The binder covers a mostly helical surface of a bacterial metal/formaldehyde-sensitive transcriptional repressor, where leucines, isoleucines and valines lie among charged side chains. Every structure and binding outcome here comes from computation rather than experiment.

Target: MAHTIHSKKQLLTRVRRIKGQAEALERALDDEKECSAVLQQIAAIRGAINGLMSEVMEGYIREHLSPDVPEQQRNEDLEKLVSVIRSYLK

Starting binder: SSSSESEDEEEFRERMKEALEESMDQLSEIENLLKEFGALNPDDEEVREKASSLISLIKIVIEKLRRKYESL

Computed backbone of the complex, before any changes:
């Protein structure tokens, strides 16, 4: 319970930061900043998204795929995670 | 020798086009991952709304990157 609440705060903080980075990137594109600066900002956003997805996946595994979850529910949740991983690595 | 800069410009332009194309692909995958992020938190409307807002912004950025790609 407490761990789940703390994870939500961290997830929302990461989303807020990524949104700020995306807004800065949009502004840089509007201002026609150097391409190298734009590419650096995209790389930063990608890194931030990777961090967010790692945290989400870890929390999901700990809460949804633990031995305490009934087997049928755990199998359904596992397939959902596999779908997300395939989308991410595609 | 005074004309060699045009070859460097063309190489830079080609590298830029490739990087922009890869960046648009990466942002499209980020959009999909954010949709799944919302799906992994179905009971939390705040998470879903924040993810949706970021998705909308990512779509705008992709469109602007495409325009820059086409301008090269």

This 72-residue minibinder presents two helices joined by a loop. Each step makes substitutions in the reference, the best design so far. Substituted residues belong to the binder, and their contact partners to the target.

## Step 1

Asp44 forms a salt bridge with target Lys8, and second-helix Leu57 rests on Lys19, Ala22 and Glu23. Do p.Asp44Glu and p.Leu57Met improve recognition?

No, predicted recognition worsens, and the reference stays. No reliable binding arrangement emerges, so contacts cannot explain the loss.

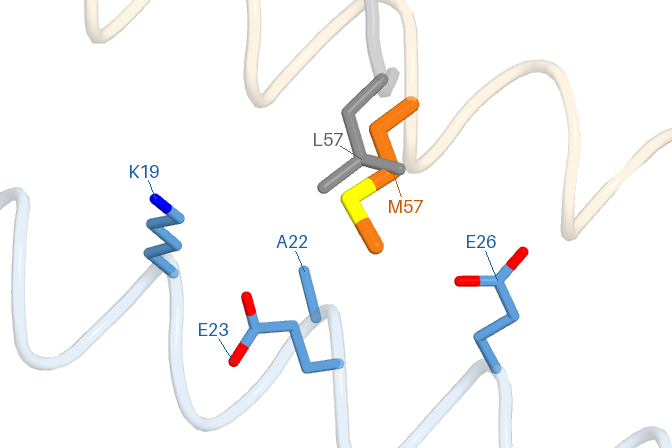
Substitution p.Leu57Met near target Lys19, Ala22 and Glu23, with the old side chain gray, the new one orange and target residues blue. Only one of the repeated predictions is pictured each time, with dashes for its possible hydrogen bonds; the text counts only contacts that most of the models share.

## Step 2

On the second helix, Ile60 grazes target Glu26 and Lys68 meets Cys35. Do p.Ile60Arg and p.Lys68Tyr improve complementarity?

Yes, modelled binding improves, and both are kept. Arg60 forms a salt bridge with Glu26. Tyr68 covers Leu29, Cys35 and Val38 and hydrogen-bonds to the backbone of Lys33 and Cys35. Either charge pairing or the added packing could be responsible.

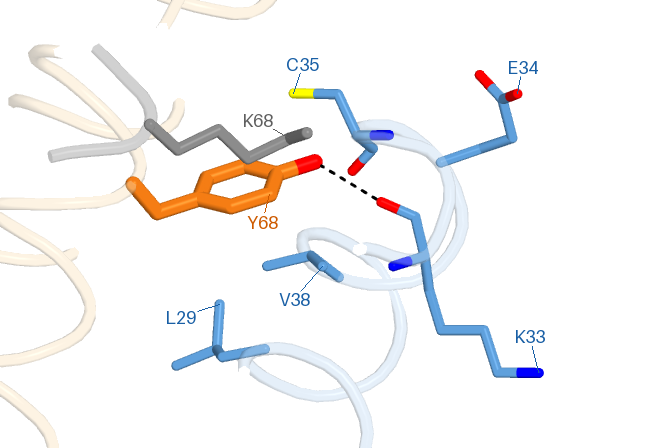
Substitution p.Lys68Tyr near target Leu29, Lys33, Cys35 and Val38.

## Step 3

First-helix Gln26 hydrogen-bonds to target Arg46, while second-helix Leu54 sits against Val15, Ile18 and Lys19. Do p.Gln26Tyr and p.Leu54Asn damage the interface?

Yes, binding is predicted to suffer greatly, and both are dropped. The complex cannot be modelled with confidence. Placing a polar amide against a greasy patch is one plausible cause.

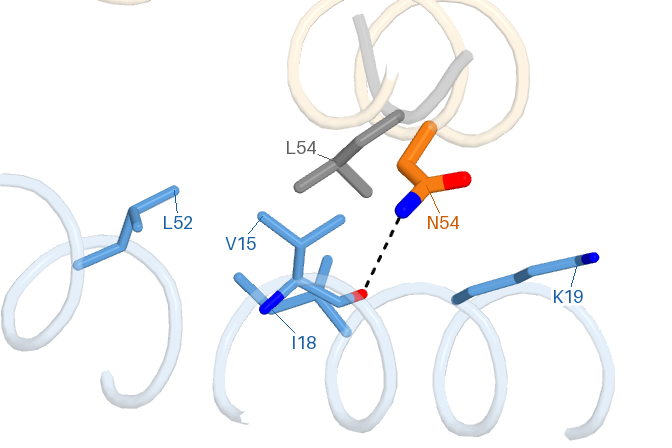
Substitution p.Leu54Asn near target Val15, Ile18 and Lys19.

## Step 4

Asn41, in the loop, has no lasting target contact. Does p.Asn41Lys improve recognition?

Yes, computed recognition improves, and Lys41 joins the reference. It only brushes target Glu63, while binder Leu27 gains contact with Ile42. Charge attraction may help, though so faint a contact explains little.

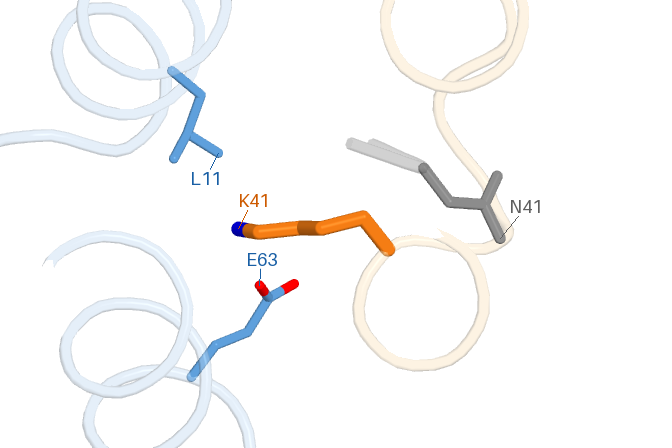
Substitution p.Asn41Lys near target Leu11 and Glu63.

## Step 5

First-helix Ala19 touches target Leu39. On the second helix, Val47 meets Lys8 and Leu12, and Lys50 meets Leu12. Do p.Ala19Gln, p.Val47Ile and p.Lys50Glu improve complementarity?

Yes, predicted binding improves, and all three carry forward. Gln19 retains Leu39, Ile47 additionally reaches Leu11, and Glu50 forms salt bridges with Arg16 and Lys19. Binder Glu46 also pairs with Arg16. An acid plausibly suits this basic patch, but no substitution is tested alone.

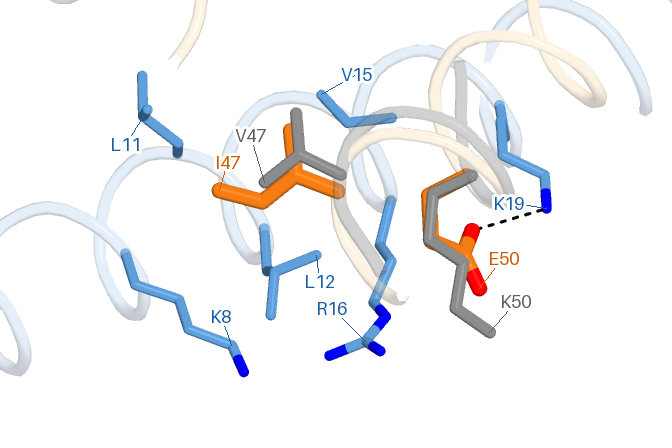
Substitutions p.Val47Ile and p.Lys50Glu near target Leu11, Leu12, Arg16 and Lys19.

## Step 6

First-helix Phe37 lies on target Leu52, Met53 and Val56, and Tyr68 combines packing with backbone hydrogen bonds. Do p.Phe37Ile and p.Tyr68Phe damage the interface?

Yes, binding is expected to suffer, so neither stays. Ile37 reaches only Val56. Phe68 keeps its packing but lacks the hydroxyl for hydrogen bonding. Either loss could matter.

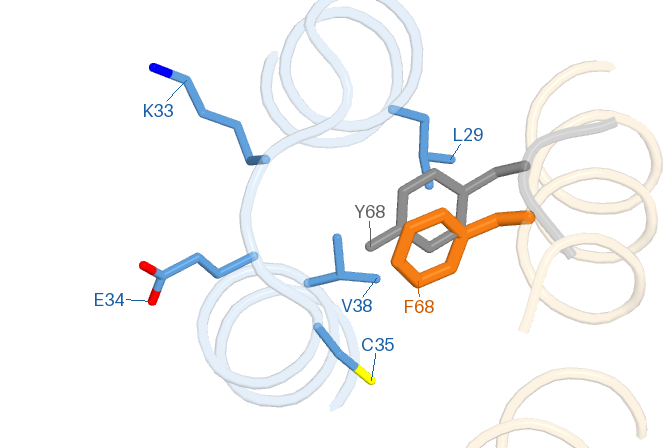
Substitution p.Tyr68Phe near target Leu29, Lys33, Cys35 and Val38.

## Step 7

Leu40, ending the first helix, contacts target Tyr60, Leu81 and Val84, while Leu57 covers Lys19, Ala22 and Glu23. Do p.Leu40Met and p.Leu57Pro improve recognition?

No, predicted recognition is far worse, and both are discarded. Met40 loses Leu81, and Pro57 hardly reaches Ala22. Proline lacks a backbone amide hydrogen and may also distort the helix.

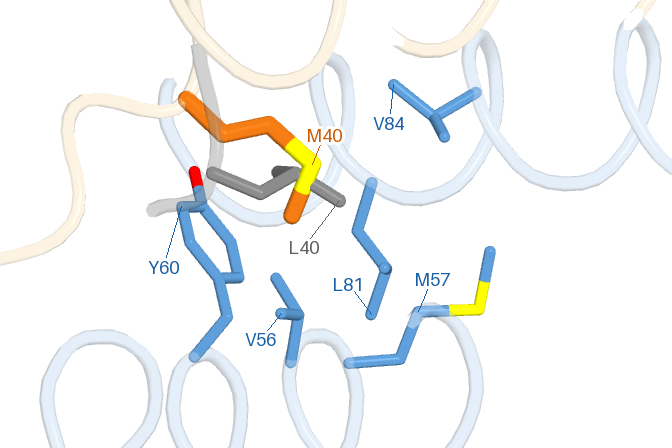
Substitution p.Leu40Met near target Tyr60, Leu81 and Val84.

## Step 8

Gln26 still hydrogen-bonds to target Arg46, and terminal Leu72 skims Cys35. Do p.Gln26Tyr and p.Leu72Val improve complementarity?

No, modelled binding is about the same, and the reference stands. Tyr26 leans on Arg46 without the hydrogen bond, and Val72 makes no stable contact. This tolerance of tyrosine points to Asn54 as the likelier problem in step 3.

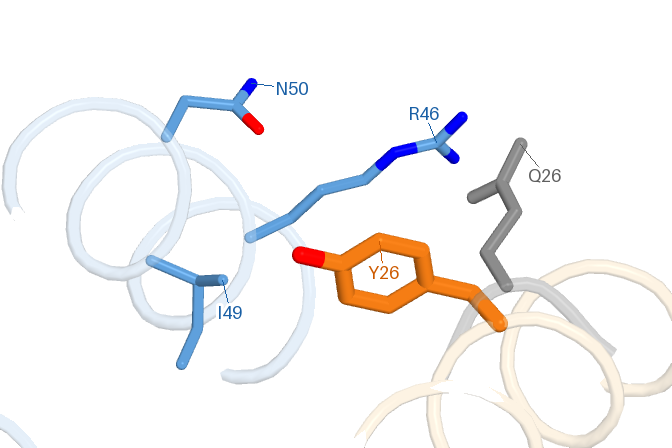
Substitution p.Gln26Tyr near target Arg46, Ile49 and Asn50.

## Step 9

First-helix Leu34 lightly touches target Ile49 and Leu52, Leu57 sits over Ala22 and its neighbours, and second-helix Lys64 pairs with Glu26 and Asp30. Do p.Leu34Glu, p.Leu57Phe and p.Lys64Leu damage the interface?

Yes, predicted binding suffers, and none is kept. Glu34 loses contact, Phe57 trades Lys19 and Ala22 for Glu26, and Leu64 cannot form the salt bridges. Poorer packing and lost charge pairing may both contribute.

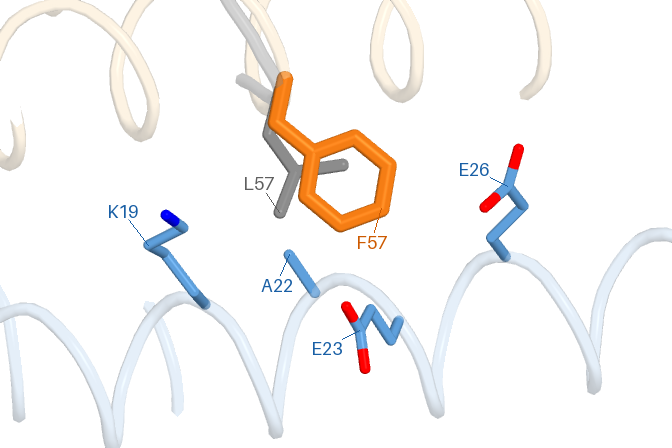
Substitution p.Leu57Phe near target Lys19, Ala22, Glu23 and Glu26.

## Step 10

First-helix Glu29 has no persistent partner, and second-helix Ala51 grazes target Val15. Do p.Glu29Lys and p.Ala51Leu improve recognition?

Yes, computed recognition improves, and both enter the reference. Lys29 only brushes target Lys90, and Leu51 still just grazes Val15. These contacts do not explain the gain.

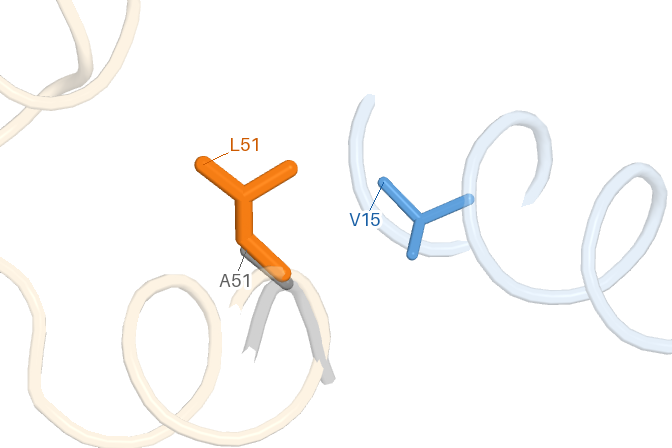
Substitution p.Ala51Leu near target Val15.

## Step 11

Loop residue Asp44 pairs with target Lys8, and Leu57 rests on Lys19, Ala22 and Glu23. Do p.Asp44Trp and p.Leu57His improve complementarity?

No, predicted binding worsens sharply, and both are rejected. Trp44 gives up the salt bridge and meets Val56. His57 loses Lys19 but hydrogen-bonds to Glu26. Several first-helix contacts rearrange, suggesting that the binder sits differently.

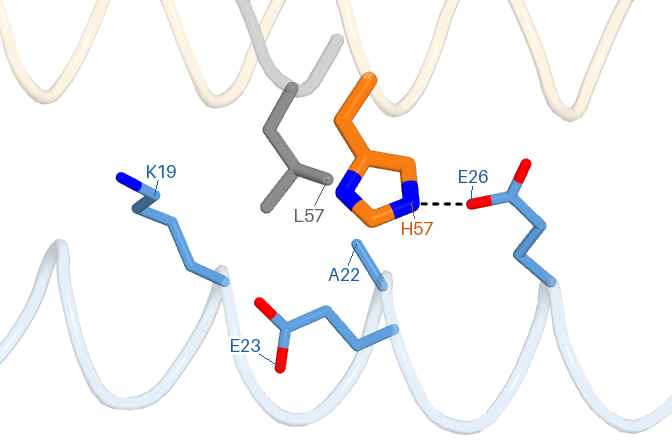
Substitution p.Leu57His near target Lys19, Ala22, Glu23 and Glu26.

## Step 12

First-helix Leu33 contacts target Ser87 and Tyr88, while Leu54 covers Val15, Ile18 and Lys19. Do p.Leu33Asp and p.Leu54Ile damage the interface?

No, binding is expected to benefit, and both are adopted. Asp33 keeps Tyr88, and Ile54 keeps all three partners. Binder Lys29 gains a hydrogen bond to the Tyr88 backbone and Ile30 reaches Ile45, while Met16 and Leu20 lose Leu39. A small shift of the first helix may underlie the gain.

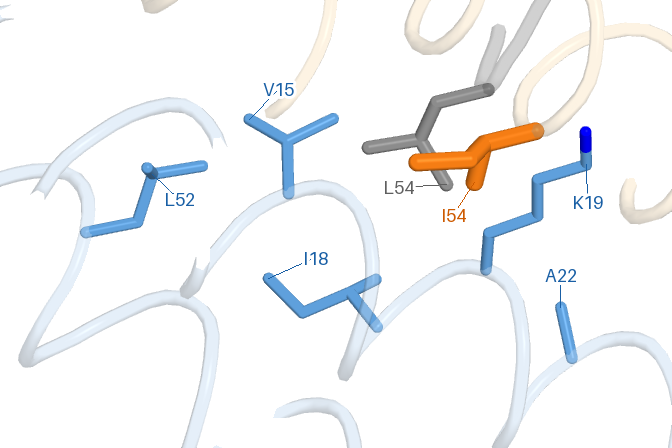
Substitution p.Leu54Ile near target Val15, Ile18 and Lys19.

## Step 13

On the first helix, Leu20 meets target Cys35, and Ser23 skims Val38, Leu39 and Ile42. Do p.Leu20Tyr and p.Ser23Met improve recognition?

No, modelled recognition worsens, and the reference stays. Met23 presses against all four residues, but Tyr20 scarcely touches Cys35, and binder Lys29 and Pro42 lose contacts. The added bulk may displace the binder.

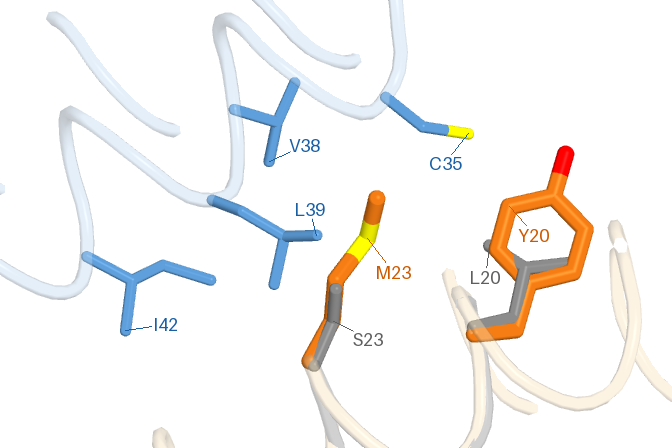
Substitutions p.Leu20Tyr and p.Ser23Met near target Cys35, Val38, Leu39 and Ile42.

## Step 14

Ser23 sits lightly by target Val38, Leu39 and Ile42, and Ile54 covers Val15, Ile18 and Lys19. Do p.Ser23Ala and p.Ile54Val improve complementarity?

No, predicted binding is essentially unchanged, and neither is kept. Ala23 grazes Leu39 and Ile42, while Val54 retains only Lys19. Position 54 seems to tolerate a smaller side chain that remains hydrophobic.

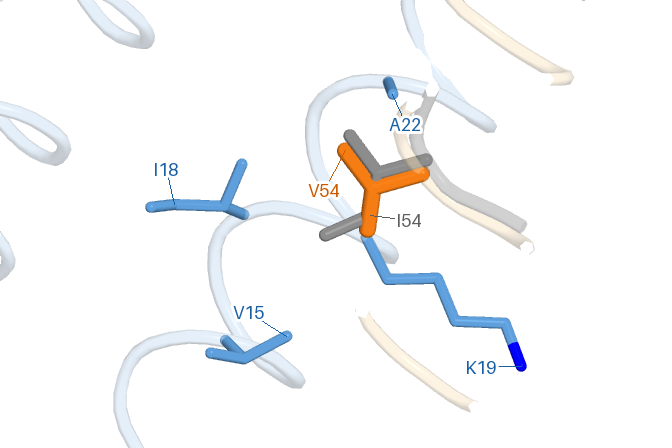
Substitution p.Ile54Val near target Val15, Ile18 and Lys19.

## Step 15

Second-helix Val61 lies against target Leu25, Glu26 and Leu29. Does p.Val61Ile damage the interface?

No, computed binding holds about level, and the reference keeps valine. Ile61 has the same partners, so its extra carbon apparently adds little.

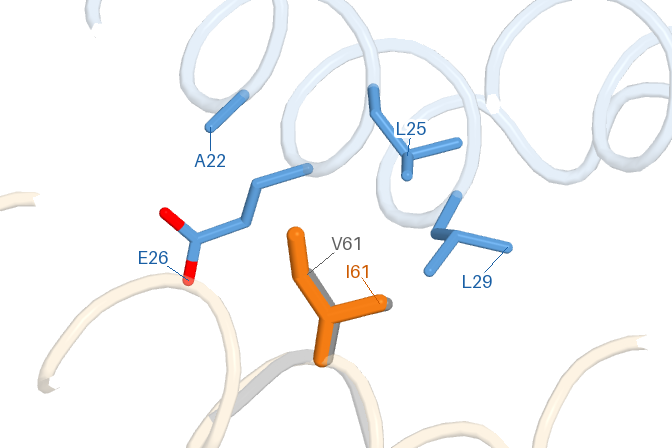
Substitution p.Val61Ile near target Leu25, Glu26 and Leu29.

## Step 16

First-helix Glu36 touches target Val84 and hydrogen-bonds to Ser87, while Ile54 covers Val15, Ile18 and Lys19. Do p.Glu36Leu and p.Ile54Leu improve recognition?

No, predicted recognition is about the same, and the reference stands. Leu36 exchanges the hydrogen bond for contact with Tyr88, and Leu54 loses Val15. Restoring leucine at no evident cost hints that Asp33 mattered more in step 12, though Leu36 could mask a loss.

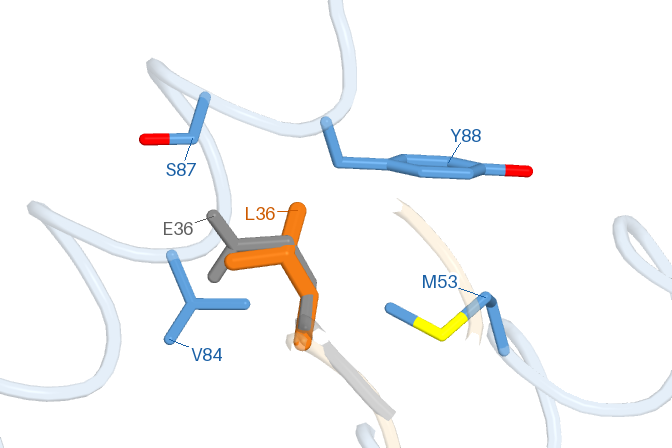
Substitution p.Glu36Leu near target Val84, Ser87 and Tyr88.

## What the target asks of a binder

The best design, from step 12, is predicted to bind far better than the start and has a confidently modelled interface.

Final binder: SSSSESEDEEEFRERMKEQLEESMDQLSKIENDLKEFGALKPDDEEIREELSSIISLIKRVIEKLRRYYESL

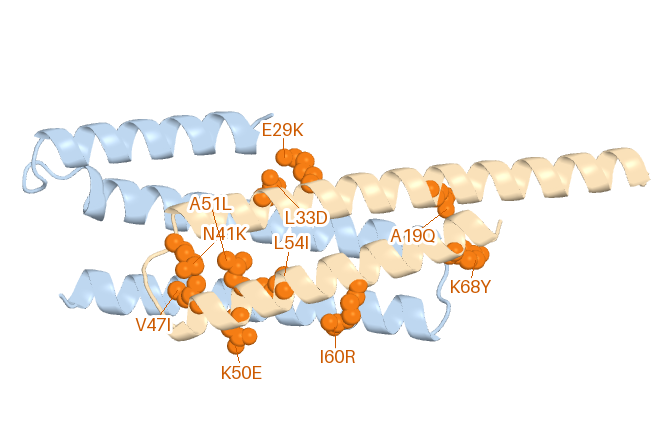
The final complex, with the target pale blue, the binder pale orange and side chains that differ from the start as orange spheres.

The predictions favor a hydrophobic centre. On the binder's first helix, Ile30 covers target Ile45 and Ile49, aromatic Phe37 spans Val15, Leu52, Met53 and Val56, and Leu40 meets Tyr60, Leu81 and Val84. The second helix supplies aliphatic side chains at 47, 54, 57 and 61 along the target stretch from Leu11 to Leu29.

Around this centre, they favor matched charges: binder Glu46 and Glu50 facing target Arg16 and Lys19, and binder Arg60 and Lys64 facing Glu26 and Asp30. Binder Lys41 helps when tested alone, and Tyr68, Lys29 and Asp33 arrive in improved designs. Neither Lys41 nor Tyr68 is among the final model's firm contacts.

The predictions disfavor asparagine at binder position 54, a smaller side chain at 37, added bulk at 20 and 23, and replacing Leu57, especially with proline. Each warning comes from combined substitutions, so individual blame remains an inference.